Client: The target is the ribosomal processing cysteine protease Prp from Eubacteriales: MIRLEFYSEGSRISGFMCEGHSGLDDAGRDVLCAAVTGAIRLIETAINDVLGTGAAVKVNENVPRIELRLPPESGQEQEDAAQALLAGLMLLGVKLHDEYPDNIEVSSL

The starting nanobody, numbered sequentially along its chain, is: EVQLVESGGGLVQTGDSLRLSCAASGSTSNISIWAWFRQAPGKQRELVARVLIADVTDYADFAKVRFTISRDTAKQTVYLQMSSLRPEDTAVYYCAVKQDGTRYWGQGTQVTVSS

Computed backbone of the complex, before any changes:
């Protein structure tokens, strides 16, 4: 099961963690794993490389696990864009759960 | 475990508005999703709207324009404001929450829209 957990500070999404495997059998054909991995790489690239926000990213490839945390304060444009991206990831996660209820879970910490 | 009580259902006319409420009590920690579902006679239960952490919202297509989900964290209550009601909105409306990965349901409140 993929676990996608979001961190919040009131109405602000401050980061996320994603860990585990989908549990679908086909290695290299796991469309759920590919969709989640692609979305997370897009989010990281947009937040840090395009916007320059400086979010802290931790990766453990053995679990596997990836974690992203926004800095406490950013410029308003970086913050607004990061919130839209993180909200989009959250909604994608719950829509994937609707399709694959045993293979992905979305929660909060 | 969490307990959910819906209220605010009733009989209304086409074009009317109605506000549904769902109060959560008992163990209310770690609720990640608040949702409204509905079930018309002979049909499957379907999502109307949900609100996630950080107030991220998601609506079914039929609800996007006419319905608004909101919550009051201090009262542990979620609302569904329904406007421009149509006979097709006639259903039992169910509150649901996801708590620690488990979904819990209220008993439902009837909404009937007369033509």
């Amino acid at each position: 099961m993929i676990r996608l957990e979001f961190y919040s500070e009131g109405s602000r999404i401050s980061g996320f963690m994603c860990e585990g495997h989908s549990g679908l059998d086909d290695a290299g054909r796991d469309v759920l794993c590919a969709a989640v991995t692609g979305a997370i790489r897009l989010i990281e690239t947009a937040i840090n490389d395009v916007l320059g926000t400086g979010a802290a990213v931790k990766v453990n490839e053995n679990v596997p696990r990836i974690e992203l945390r926004l800095p406490p304060e950013s410029g308003q444009e970086q913050e607004d864009a990061a919130q839209a991206l993180l909200a989009g990831l959250m909604l994608l996660g719950v829509k994937l759960h609707d399709e694959y209820p045993d293979n992905i879970e979305v929660s909060s910490l | 475990e969490v307990q959910l009580v819906e209220s605010g259902g009733g009989l209304v006319q086409t074009g009317d508005s109605l506000r549904l409420s769902c109060a959560a009590s008992g163990s209310t920690s770690n609720i990640s999703i608040w949702a409204w579902f509905r079930q018309a006679p002979g049909k499957q239960r379907e999502l109307v709207a949900r609100v996630l952490i950080a107030d991220v919202t998601d609506y079914a297509d039929f609800a996007k324009v006419r319905f608004t989900i909101s919550r009051d964290t201090a009262k542990q209550t979620v609302y569904l404001q329904m406007s421009s009601l149509r006979p097709e909105d006639t259903a039992v409306y169910y509150c649901a929450v996801k708590q620690d990965g488990t979904r819990y349901w209220g008993q439902g409140t009837q909404v009937t829209v007369s033509s």

Consultant: Every structure and binding outcome here is computed, and none is measured.

Client: How would you classify the predicted effect of Asp58Ser with Gly101Asn: enhancing, neutral or detrimental?

Consultant: Detrimental, so the starting design remains the reference. Binder Asp58, in CDR2, packs against target Leu91 and forms a salt bridge with target Lys95; neutral serine only grazes Leu91. In CDR3, Asn101 gains a hydrogen bond to target Glu105, but binder Lys98 loses its salt bridge there. The new bond probably cannot repay two lost charge pairs.

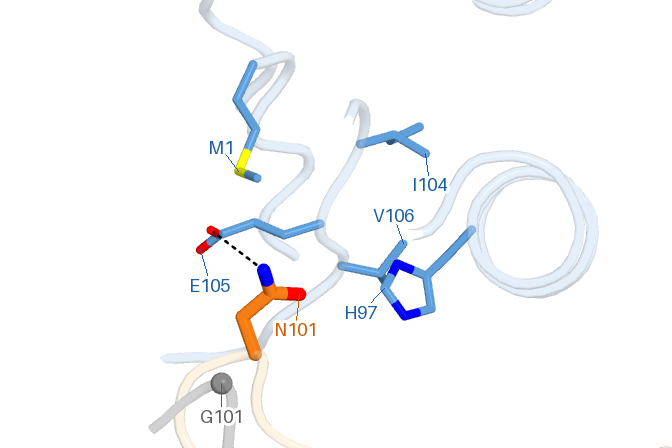
Gly101Asn near target His97 and Glu105, with the old side chain gray, the new one orange and target residues blue. These views use one predicted model apiece and draw its polar contacts as dashes; the text follows the consensus of the predictions, so the two can differ.

Client: Assume Ile33Leu and Leu52Phe are introduced. Is binding predicted to drop?

Consultant: Yes, sharply, and no reliable pose emerges. In the reference, CDR1's Ile33 brushes target Val94, while CDR2's Leu52 rests on the target's helical Met90 and Val94. Reshaping both may spoil this hydrophobic fit, but neither can be blamed alone.

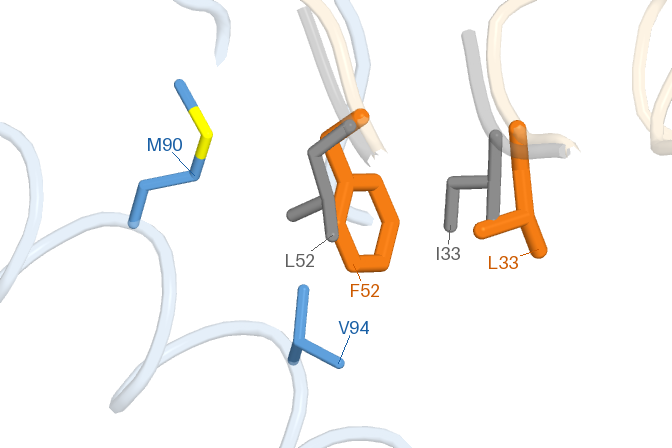
Ile33Leu and Leu52Phe beside target Met90 and Val94.

Client: With Arg50Asp and Ala54Ser, is the variant expected to bind less or more avidly than the reference?

Consultant: Far less avidly, with no dependable pose. Binder Arg50 lies against target Val94 and pairs with target Asp98, so aspartate would put like charges together. Serine also adds polarity where binder Ala54 meets target Ser11 and Ile13. Either could contribute.

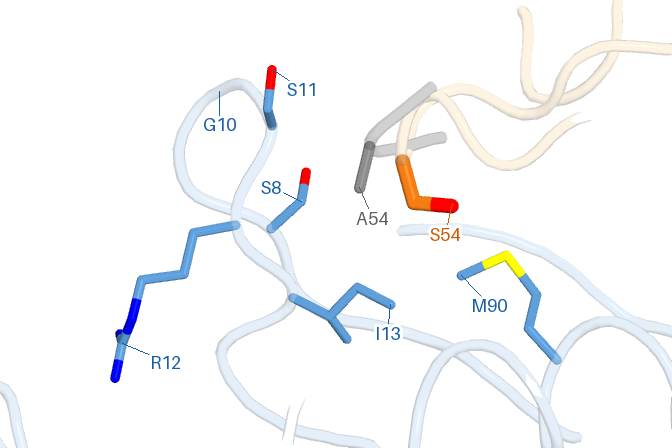
Ala54Ser overlaid on the reference pose, near target Ser11 and Ile13.

Client: Is the nanobody predicted to bind better with Ser32Asp and Leu52Phe?

Consultant: No, worse. Binder Ser32, in CDR1, skims target Val106 and Ser108, whereas aspartate packs on Ser107 and hydrogen-bonds to Ser108, including its backbone. Phe52 keeps target Met90 and Val94 and adds Leu91. Yet binder Asp58 loses its salt bridge to target Lys95, which may outweigh those gains.

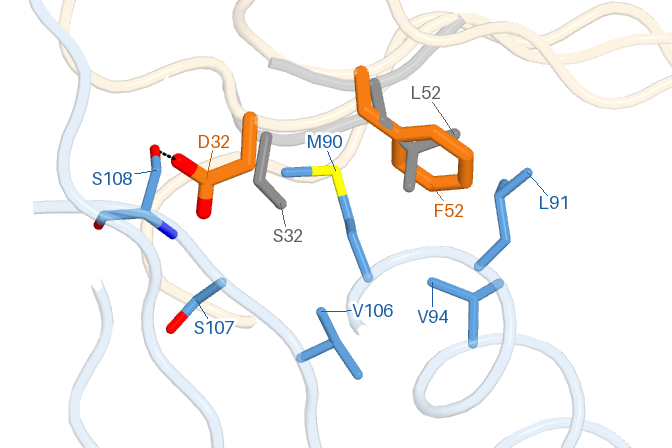
Ser32Asp and Leu52Phe with target Met90, Leu91, Val94 and Ser108.

Client: Suppose someone swaps in Ile53Ala and Gly101Ser. Would that be a predicted upgrade for binding?

Consultant: Yes, an upgrade, and this variant becomes the reference. Binder Ile53 touches target Phe6, Met90 and Ser108; alanine keeps only Met90. Ser101, like glycine, hardly reaches target Glu105. A smaller residue 53 may let CDR2 settle more comfortably, though this pair cannot assign credit.

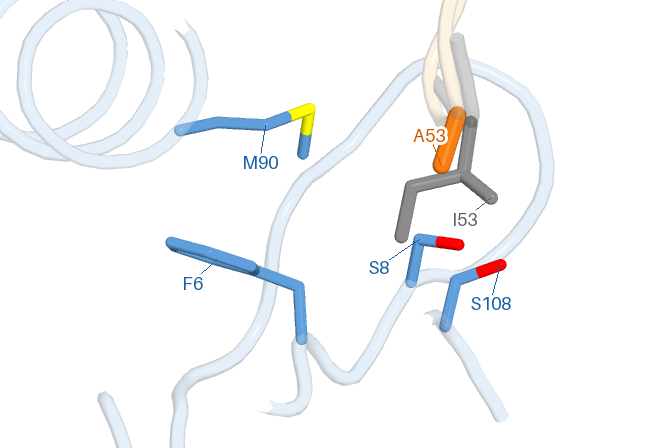
Ile53Ala near target Phe6, Met90 and Ser108.

Client: Is the modelled effect of Leu52Tyr with Ser101Thr enhancing, neutral or detrimental?

Consultant: Strongly detrimental, leaving no convincing pose. Tyrosine brings bulk and a hydroxyl to Leu52's nonpolar seat on target Met90 and Val94. That seems a likelier cause than the replacement at binder Ser101, which just skirts target Glu105.

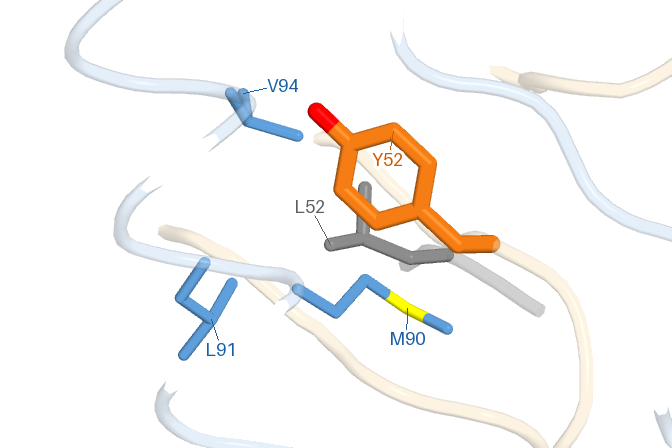
Leu52Tyr beside target Met90, Leu91 and Val94.

Client: Assume Leu52Val alone. Is binding predicted to fall?

Consultant: Yes, it is predicted to fall. Valine holds target Met90 but loses Val94, and a hydrogen bond gained between binder Lys98 and target His97 does not compensate. Valine appears too short to span both helix residues.

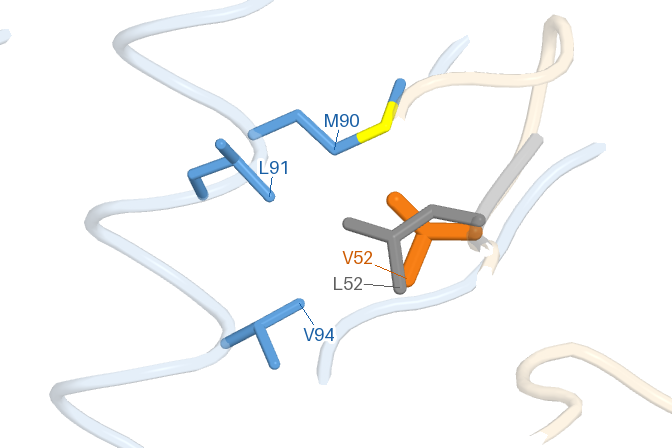
Leu52Val facing target Met90, Leu91 and Val94.

Client: Is the Ser32Val variant expected to bind less or more avidly?

Consultant: Less avidly. Serine and valine both make only glancing contact with target Ser108, so the contacts do not explain the decline.

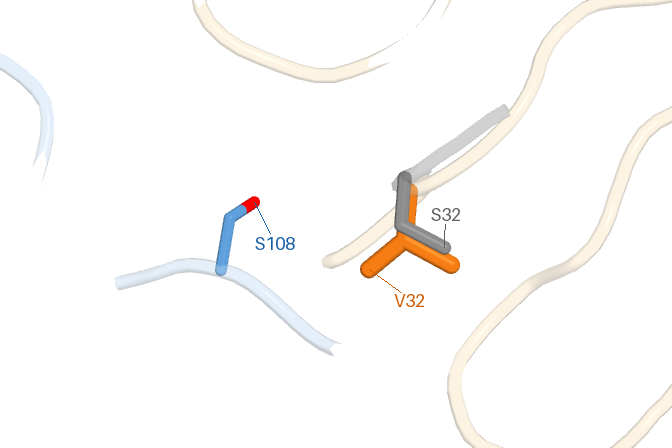
Ser32Val next to target Ser108.

Client: Does the nanobody bind better in the predictions with Ala54Ser and Val56Tyr?

Consultant: No, much worse, and it finds no trustworthy pose. CDR2's Val56 nestles against target Ala87, Met90 and Leu91, where tyrosine may be too large. However, Ala54Ser, beside target Ser11 and Ile13, now features in two variants without a clear pose, so it is also suspect.

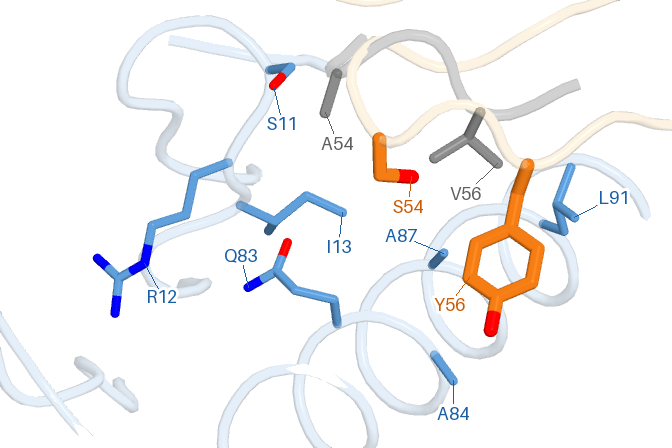
Ala54Ser and Val56Tyr near target Ser11, Ile13, Ala87 and Leu91.

Client: Suppose Val56Phe goes in. Is that a computed upgrade?

Consultant: No, a large downgrade. Phenylalanine keeps target Ala87 and Met90 but loses Leu91, and binder Ala54 comes away from target Ile13. The ring is hydrophobic like valine, but its bulk seems to dislodge the neighboring part of the loop.

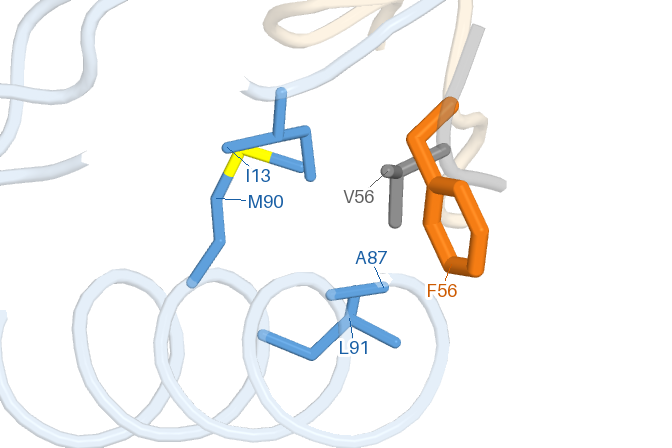
Val56Phe among target Ile13, Ala87, Met90 and Leu91.

Client: How do the predictions classify Asp55Gln: enhancing, neutral or detrimental?

Consultant: Enhancing, so it carries forward into the reference. Both aspartate and glutamine at this CDR2 position only brush target Ser11. Removing a negative charge near an acidic target might help, but the direct contacts offer no explanation.

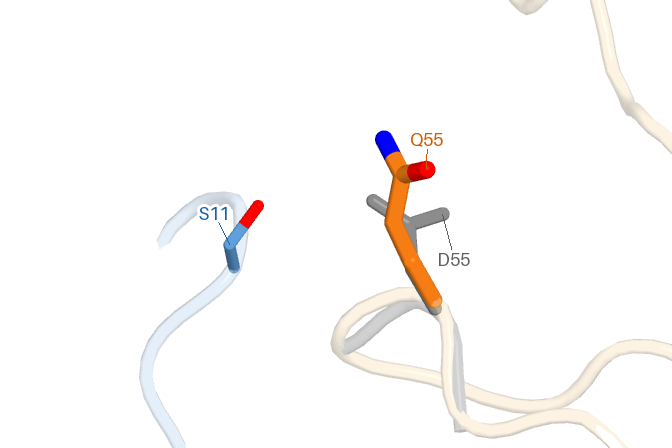
Asp55Gln beside target Ser11.

Client: Assume Leu52Met and Val56Met together. Is binding predicted to weaken?

Consultant: Yes, greatly, with no credible pose. Binder Leu52 and Val56 jointly cover target Ala87, Met90, Leu91 and Val94. Methionines are longer and more flexible, and may fit that surface less snugly.

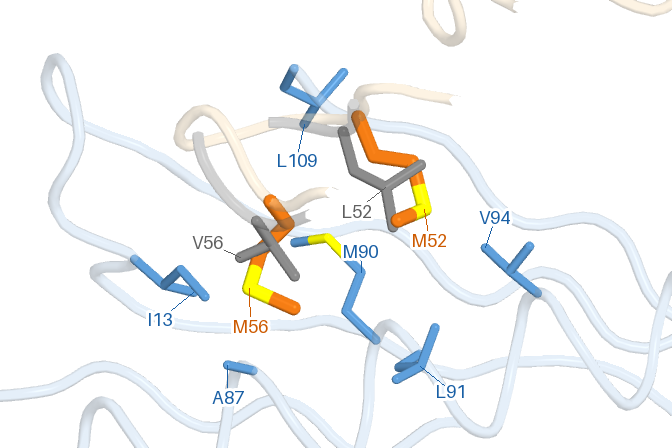
Leu52Met and Val56Met near target Ala87, Met90, Leu91 and Val94.

Client: Is the Ser101Gly variant predicted to bind less or more avidly than the reference?

Consultant: About equally avidly, and serine stays. Neither residue holds a lasting target contact. Binder Arg50 comes near the like-charged target Lys95, without evident cost. Since restoring glycine matters so little, Ile53Ala probably accounts for the earlier paired gain.

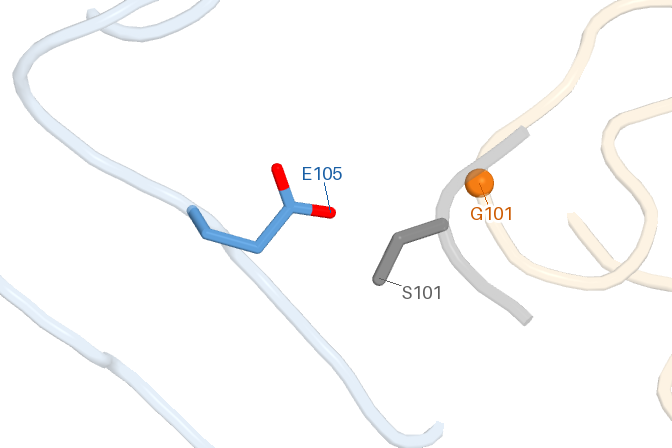
Ser101Gly with target Glu105.

Client: Is binding expected to be better with Leu52Met alone?

Consultant: No, far worse. Methionine still packs on target Met90 and Val94, but the damage appears elsewhere. In the current reference, binder Ser32 and Ile33 rest against the target's terminal Leu109, and binder Ala53 makes a backbone-to-backbone hydrogen bond with it. All these contacts vanish, suggesting that leucine's shape helps position the surrounding loops.

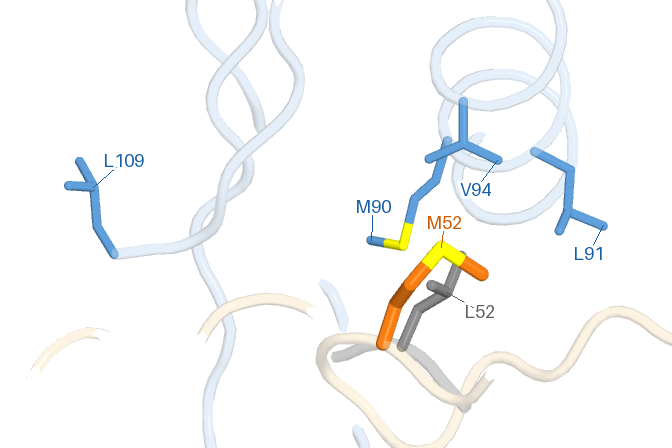
Leu52Met with target Met90, Leu91, Val94 and Leu109.

Client: Suppose someone swaps in Ser32Ile and Asp58Tyr. Would that be a modelled upgrade?

Consultant: No, a steep downgrade, without a settled pose. Isoleucine may crowd target Leu109, where binder Ser32 sits, and tyrosine cannot reproduce Asp58's salt bridge to target Lys95. Their shares cannot be separated.

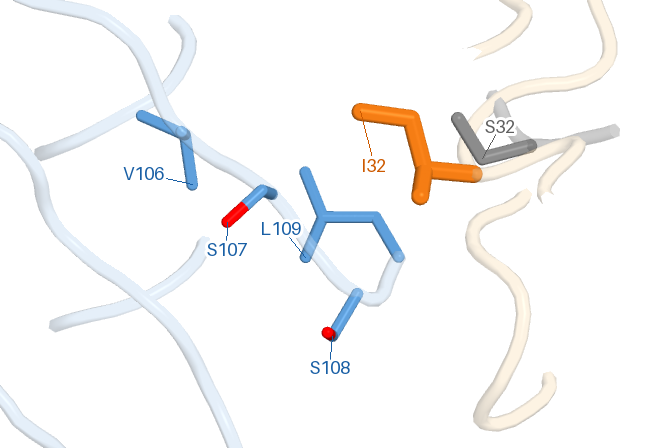
Ser32Ile overlaid on the reference pose, near target Ser108 and Leu109.

Client: Is the predicted effect of Ser101Thr enhancing, neutral or detrimental?

Consultant: Neutral, so the reference stands. Like serine, threonine has no persistent contact with the target. That points to Leu52Tyr as the problem in their earlier pairing, although that variant also lacked Gln55.

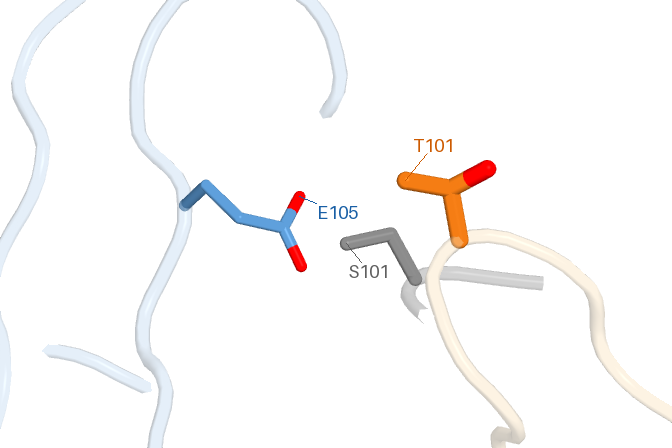
Ser101Thr with target Glu105.

Client: Which design is best overall?

Consultant: The reference carrying Ile53Ala, Asp55Gln and Gly101Ser. It is predicted to bind far better than the start, with moderate confidence in the modelled interface. Its sequence is: EVQLVESGGGLVQTGDSLRLSCAASGSTSNISIWAWFRQAPGKQRELVARVLAAQVTDYADFAKVRFTISRDTAKQTVYLQMSSLRPEDTAVYYCAVKQDSTRYWGQGTQVTVSS

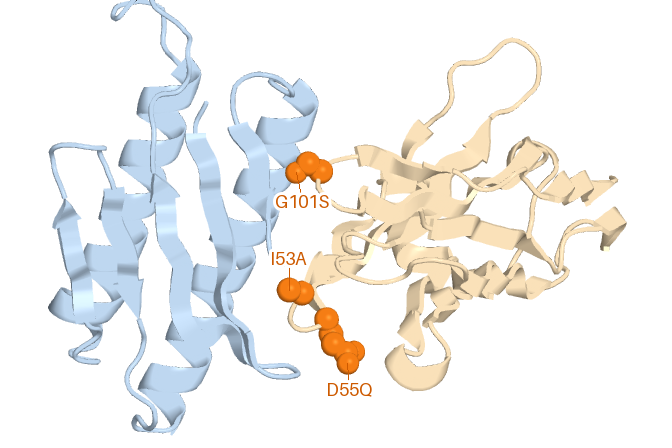
The whole final complex, with the target pale blue, the binder pale orange and side chains that differ from the start as orange spheres.

Client: What does this target want from a binder?

Consultant: The predictions favor compact, branched hydrophobic side chains on the target helix: binder Leu52 against Met90 and Val94, and binder Val56 against Ala87, Met90 and Leu91. Around these, they favor complementary charges, pairing binder Arg50 with target Asp98, binder Asp58 with target Lys95, and binder Lys98 with target Glu105.

Small residues suit the nearby positions. Binder Ala53 bonds through its backbone to target Leu109, which binder Ser32 and Ile33 also contact, while binder Ala54 meets target Ser11 and Ile13. Glutamine is preferred to aspartate at binder position 55, and position 101 accepts glycine, serine or threonine.

The predictions argue against valine or methionine at binder position 52, phenylalanine at 56 and valine at 32. Aromatics at 52 and replacements that break salt bridges also fare poorly, though that evidence comes only from paired changes.